User: The target is ethanolamine utilization protein EutP from Peptococcus niger: MKRRVMIIGPEGSGKSYLAHLLEGSEAPLGKRQDPIYGSCTIDVPAAYLEHRWMAHHLIAMAQNQAACLVLLADADRNRQVYSHGFAKLFSCPTYGVVNLKDHEGKNTGFGRAQLVEAGVDKIFVVDFTVGESMQVFLDAIREAVREG
The starting design is a 72-residue minibinder: MSIEELREELREAKRDLEDYAKYVNRKVEENGGEPTEEDKKKFARLFGIFMRYFILFLDKRDEEREREEERR

The two are predicted to dock like this:
Amino acid sequence: MKRRVMIIGPEGSGKSYLAHLLEGSEAPLGKRQDPIYGSCTIDVPAAYLEHRWMAHHLIAMAQNQAACLVLLADADRNRQVYSHGFAKLFSCPTYGVVNLKDHEGKNTGFGRAQLVEAGVDKIFVVDFTVGESMQVFLDAIREAVREG
Amino acid sequence: MSIEELREELREAKRDLEDYAKYVNRKVEENGGEPTEEDKKKFARLFGIFMRYFILFLDKRDEEREREEERR
Repeated sequence: MKRRVMIIGPEGSGKSYLAHLLEGSEAPLGKRQDPIYGSCTIDVPAAYLEHRWMAHHLIAMAQNQAACLVLLADADRNRQVYSHGFAKLFSCPTYGVVNLKDHEGKNTGFGRAQLVEAGVDKIFVVDFTVGESMQVFLDAIREAVREG
Repeated sequence: MSIEELREELREAKRDLEDYAKYVNRKVEENGGEPTEEDKKKFARLFGIFMRYFILFLDKRDEEREREEERR
């Protein structure tokens, strides 16, 4: 059974864009970047994340389908999405991602702190439009899929 | 089912799930109460339908992509 890259995050955080990037179908990662098939996105209303009885279903889905979980956080606004310890509920590797875009000088501290408090295994600050900024993150995903 | 039929079913199942989640949360917030057992059961059912079509769609998509790569 295939293991997938599960992407969650608030509305407008770039979940679908990242999924297409990983599949090589939307924006170029460069000719030397192999596609990562099987990614999926879930548009998670904040309510799913605030209530453990709803979140249980996401955890069960991830246990059955995910080689790793990617949690997106905003770079350009201070929006609390993930509760303390939320990522620790998952048994697969969890990766927090803040996408900079052209927001140099923006304060990414809230997004990164939120991901730390959620308990992700690793945090990446990247720019989805700059393939070189993604390399370490992509390598982590590829390793998780290979070992899954 | 064709991949287009699965995509349509998935889109509708996702919409139904998300709409119901928002409805329950709004109800709980407005009334200061907690979700009922019936609310939780309906959410679980809608999530199950969503998950079934989601997995079927992804499996079908991956199979078609693998066949395309074999032809190259």
Where does it sit?

Reply: Its two helices cover the target's helical patch around Y48, W53, H57 and M61, extending to strand residues C40 and D43 and to charged R4 and E23. All structures and binding outcomes here are computed, not measured.

User: The first variant combines E18K, A21P, N25H and F54M. Binder E18 lies near the target's like-charged D43, while A21 touches target Y48, N25 target A47, and F54 target C40 and M61. Which binds more strongly, variant or start?

Reply: The variant is predicted to be far stronger and becomes the running best. K18 forms a salt bridge with target E11, P21 adds target P45 and M54, and H25 hydrogen-bonds to target H51. Binder M54 keeps the old contacts. Relieving charge repulsion probably helps, though the four substitutions share the credit.

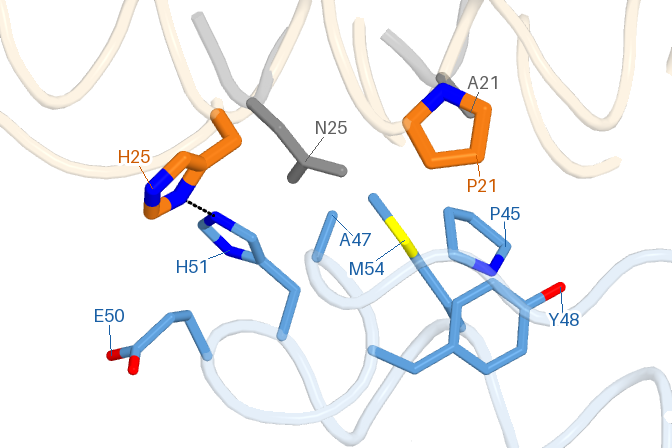
N25H and A21P beside target P45, Y48 and H51, with old side chains gray, new ones orange and target residues blue. Each close-up shows one of several predicted models, with close polar atoms joined by dashes; the text counts only contacts that most of the models share.

User: Next come K18E, K40R, F50P and R65K. K18 pairs with target E11, K40 touches target W53, F50 target C40, I42 and M61, and R65 target Y37. Upgrade or downgrade?

Reply: A large predicted downgrade, with no reliable docking. Proline may disrupt the second helix, and glutamate would restore the repulsion.

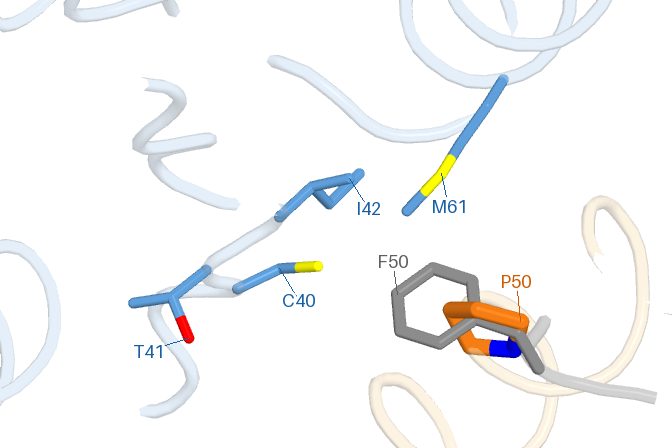
F50P overlaid on the earlier pose, near target C40, I42 and M61.

User: Take P21A, H25D, M54A and L58F. On the target, P21 touches P45, H25 contacts E50 and H51, binder M54 meets C40 and M61, and binder L58 meets R4 and G38. Is this a weaker binder?

Reply: Yes, much weaker in the prediction. A21 loses target P45, D25 approaches like-charged target E50, and A54 hardly reaches its partners. F58 touches target R4, S39 and C40. Lost packing and repulsion are plausible causes, but neither is isolated.

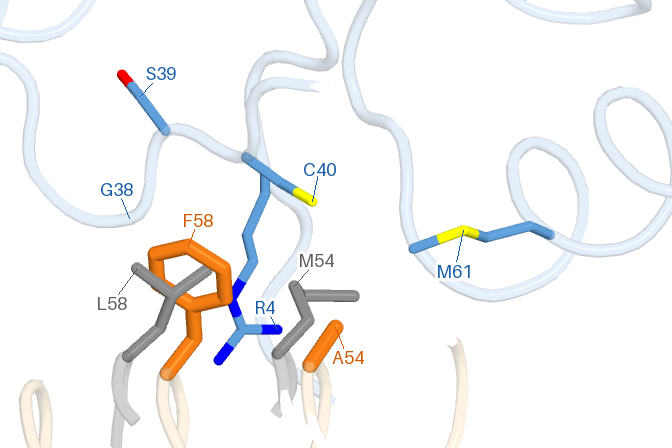
L58F and M54A near target R4, C40 and M61.

User: Do K18L, F50P, D62N and R72N improve or spoil binding? K18 and D62 pair with target E11 and R4, F50 rests against target I42, and R72 has no stable partner.

Reply: They are expected to spoil it badly, and no convincing complex emerges. Removing salt-bridging charges and putting proline in a helix could both contribute.

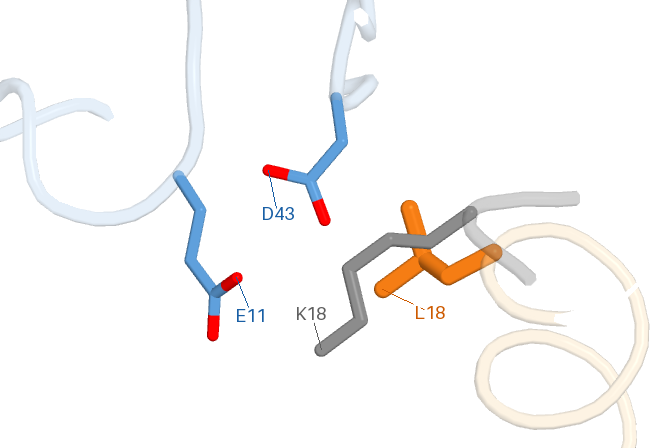
K18L overlaid on the earlier pose, near target E11 and D43.

User: Binder L17 has no steady target contact in the running best. How's binding affected by L17N?

Reply: Very negatively, by prediction. N17 has no steady contact either, yet binder K14 and K18 lose their links to target T41 and E11. Leucine may support the binder's helical packing, which polar asparagine would do poorly.

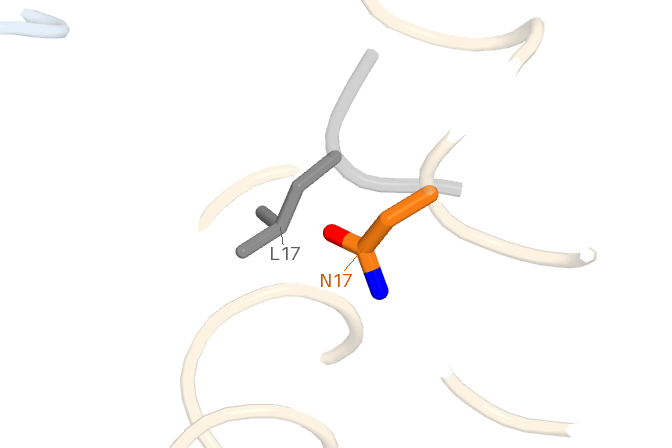
L17N, with no target residue close enough to draw.

User: K18D alone replaces the lysine touching target E11 and D43. How does it rank against the running best?

Reply: The running best is predicted to bind far more strongly. D18 only grazes target D43, and the salt bridge disappears. This acidic patch apparently favors a positive partner.

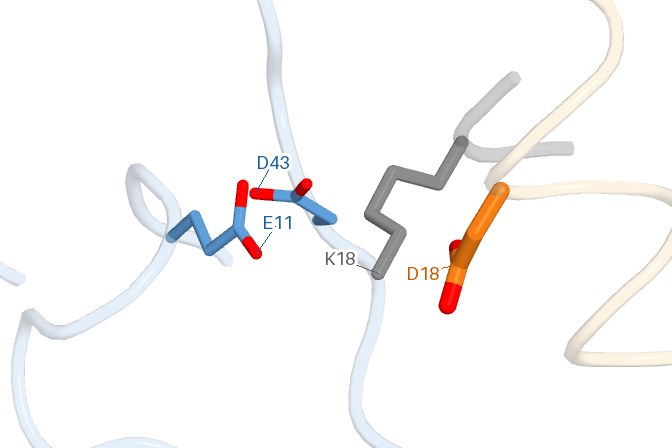
K18D beside target E11 and D43.

User: K40 lies against target W53. Is K40R an upgrade or a downgrade?

Reply: A predicted downgrade. Arginine keeps both the charge and the W53 contact, so the contacts don't explain the loss.

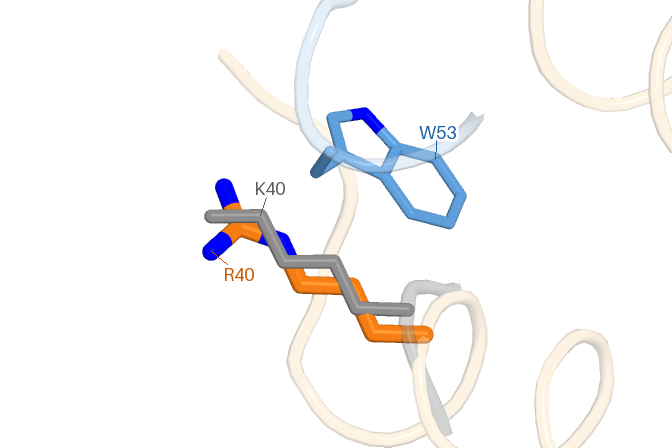
K40R beside target W53.

User: Binder F43 nestles against target W53, M54 and H57. Does F43M weaken binding?

Reply: Yes, greatly, as modelled. M43 touches target Y48 and W53 but loses the target's M54 and H57. A flexible chain probably fills this space less well than a flat ring.

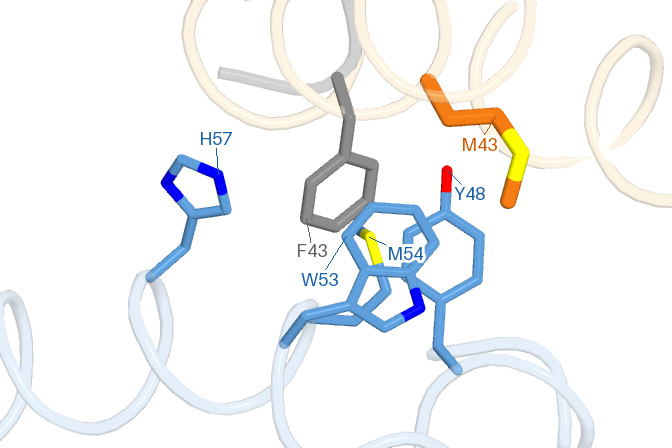
F43M among target Y48, W53, M54 and H57.

User: Consider K18D, R52F, R61F and R65W. K18 and R61 pair with target E11 and E23, R65 touches target Y37, and R52 has no regular partner. Do they improve or spoil binding?

Reply: The prediction has them spoiling it severely. F61 and W65 both touch target Y37, F52 finds no partner, and both salt bridges vanish. D18 hydrogen-bonds to target D43's backbone but faces its negative charge. Given its effect alone, K18D could account for the loss.

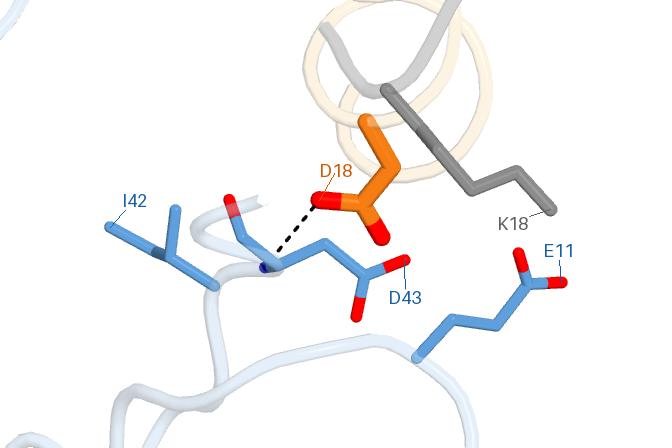
K18D near target E11, I42 and D43.

User: How's binding affected by V28P, K40Y, F43Y and R61N? V28 touches target H51, K40 and F43 flank target W53, and R61 pairs with target E23.

Reply: Predicted binding suffers greatly, with no dependable pose. A helical proline or a hydroxyl crowding position 43 might be responsible.

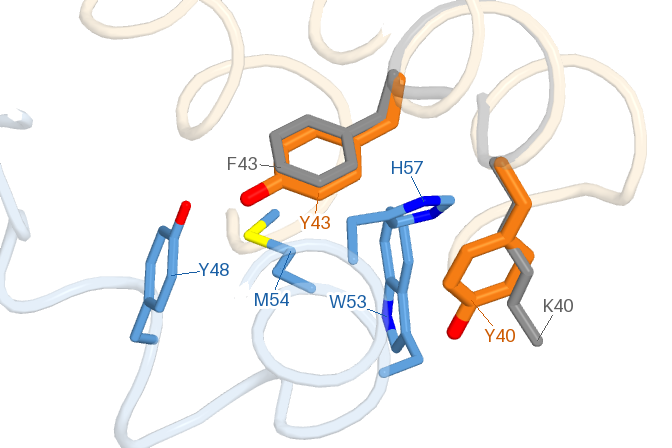
F43Y and K40Y overlaid on the earlier pose, near target W53, M54 and H57.

User: Rank K18I, F47M, F50W and L58G against the running best. K18 pairs with target E11, F47 covers target H57, L58 and M61, F50 meets target I42, and binder L58 meets target R4.

Reply: The running best is computed to be far stronger, and the variant has no credible placement. Losing a charge while reshaping several hydrophobic contacts probably disrupts the fit.

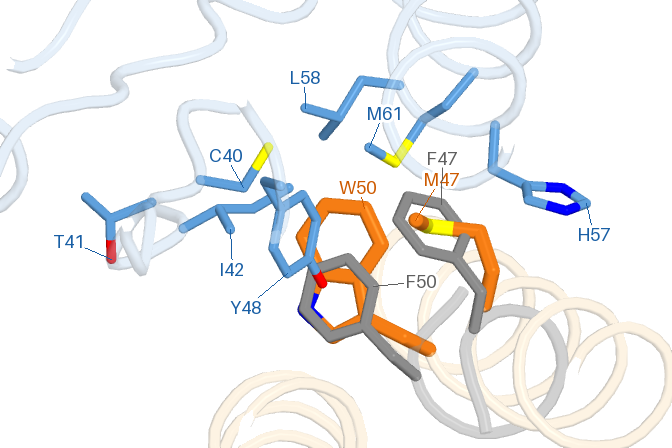
F50W and F47M near target C40, I42, H57 and M61.

User: Binder L58 touches target R4 and G38. Is L58A an upgrade or a downgrade?

Reply: Neither; it is a predicted sideways move, and leucine stays. A58 keeps only target G38, suggesting that leucine's contact with R4 adds little.

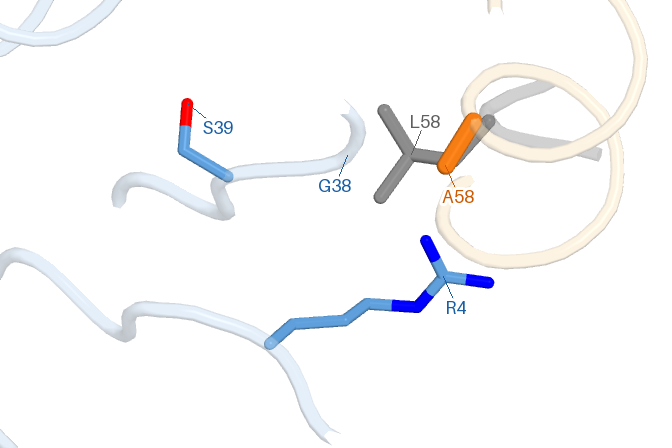
L58A near target R4, G38 and S39.

User: Do P35A, K40Y, M51R and R65K weaken binding? P35 touches target H51 and W53, K40 target W53, M51 target M61, and R65 target Y37.

Reply: Not weaker, just equivalent in the prediction, so none is carried forward. Y40 and K65 keep their partners, A35 merely brushes target W53, and R51 loses steady contact. These positions seem tolerant, although opposing effects could cancel.

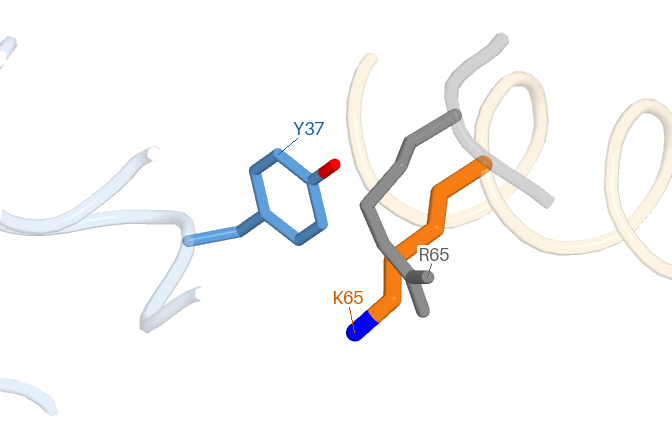
R65K beside target Y37.

User: F50 sits against target C40, I42 and M61. Does F50I improve or spoil binding?

Reply: It is predicted to spoil it badly, leaving no trustworthy pose. Isoleucine is hydrophobic too, so the ring's size and shape likely matter. This also makes position 50 a suspect in the earlier proline and tryptophan variants.

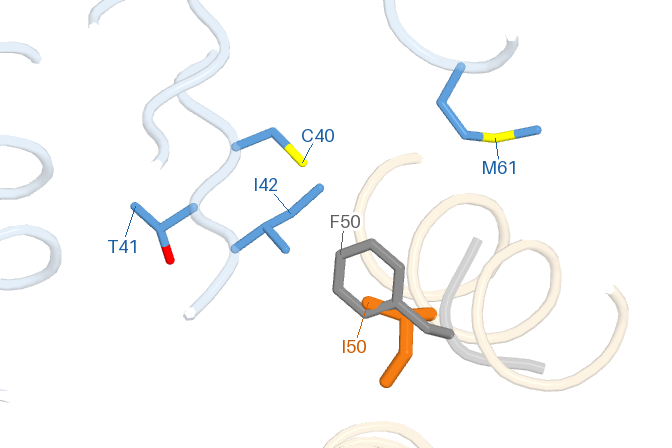
F50I near target C40, I42 and M61.

User: How's binding affected by K18D, P21S, V28A and A44S? K18 pairs with target E11, P21 touches target P45, Y48 and M54, V28 meets target H51, and A44 grazes target H57.

Reply: Negatively, the prediction says. D18 faces like-charged target D43, while S21 and A28 scarcely touch their partners. S44 gains a hydrogen bond to target H57, but that apparently cannot offset the losses.

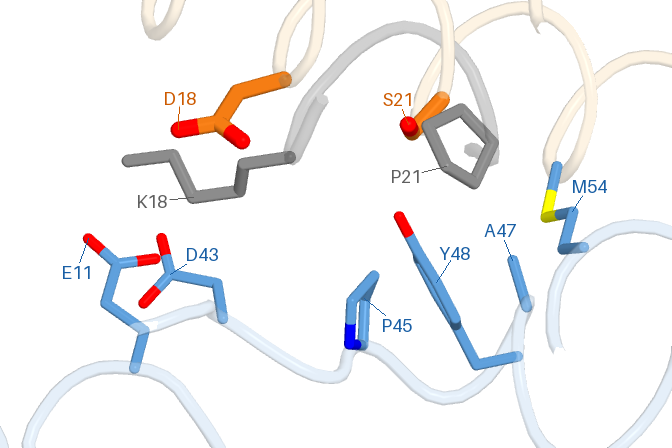
P21S and K18D near target E11, D43, P45 and Y48.

User: Rank H25L, F50I, L58T and R72K against the running best. H25 hydrogen-bonds to target H51, F50 touches target I42, binder L58 touches target R4, and R72 has no lasting contact.

Reply: The running best is expected to be far stronger, and the variant's placement is unresolved. F50I does this alone, so little can be inferred about the others.

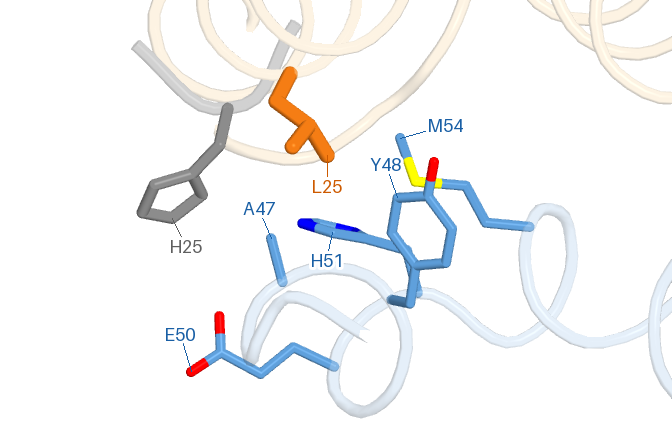
H25L near target A47, E50 and H51.

User: Is L58F alone an upgrade or a downgrade? The binder's leucine touches target R4 and G38.

Reply: A predicted upgrade, and the new running best. F58 keeps both contacts and adds target C40, while binder M54 and I55 gain target Q65 and M1, respectively. The ring probably fills space that leucine and alanine leave open. The earlier loss in a variant containing L58F therefore likely comes from the accompanying substitutions.

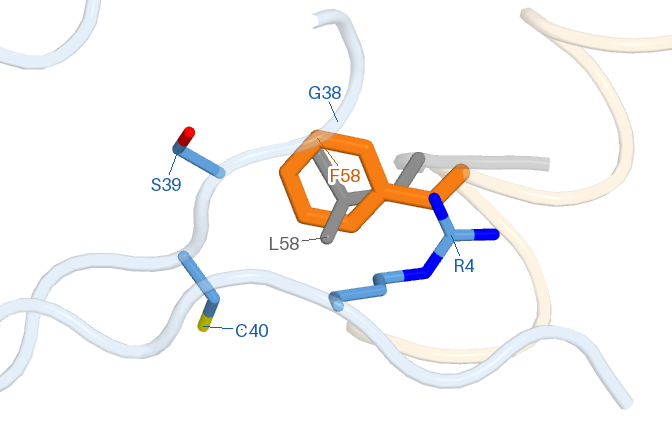
L58F beside target R4, G38 and C40.

User: R61 forms a salt bridge with target E23. Does R61F weaken binding?

Reply: No, it is modelled as equivalent, and arginine stays. F61 rests on target Y37 and G38, so new packing may compensate for the lost salt bridge.

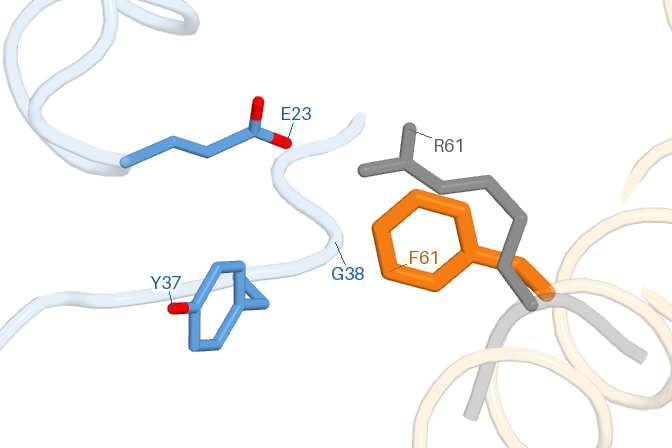
R61F near target E23, Y37 and G38.

User: Which design is best overall?

Reply: The one carrying E18K, A21P, N25H, F54M and L58F, predicted to bind far more strongly than the start, with a confidently modelled interface: MSIEELREELREAKRDLKDYPKYVHRKVEENGGEPTEEDKKKFARLFGIFMRYMILFFDKRDEEREREEERR

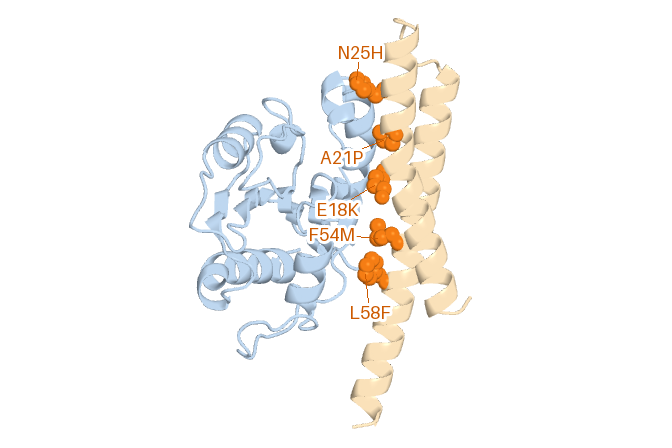
The final complex, with the target pale blue, the binder pale orange and side chains that differ from the start as orange spheres.

User: What does this target want from a binder?

Reply: The predictions favor an aromatic face on the second helix: F43 against target W53, M54 and H57, F50 against target C40, I42 and M61, and F58 against target R4, G38 and C40. Binder F47 lies in the same face but is never varied alone.

On the first helix, they favor positive K18 beside target E11 and D43, with L17 as likely structural support. Binder P21, H25 and M54 belong to the favored combination, though their individual contributions are unknown. Binder D59 and D62 pair with target R4, while position 61 accepts either arginine or phenylalanine.

The predictions argue against acid at binder position 18, asparagine at 17, arginine at 40, and swapping the rings at 43 and 50 for aliphatic chains. Proline at 28 or 50 also looks risky, although P21 shows that a helical position can accommodate it.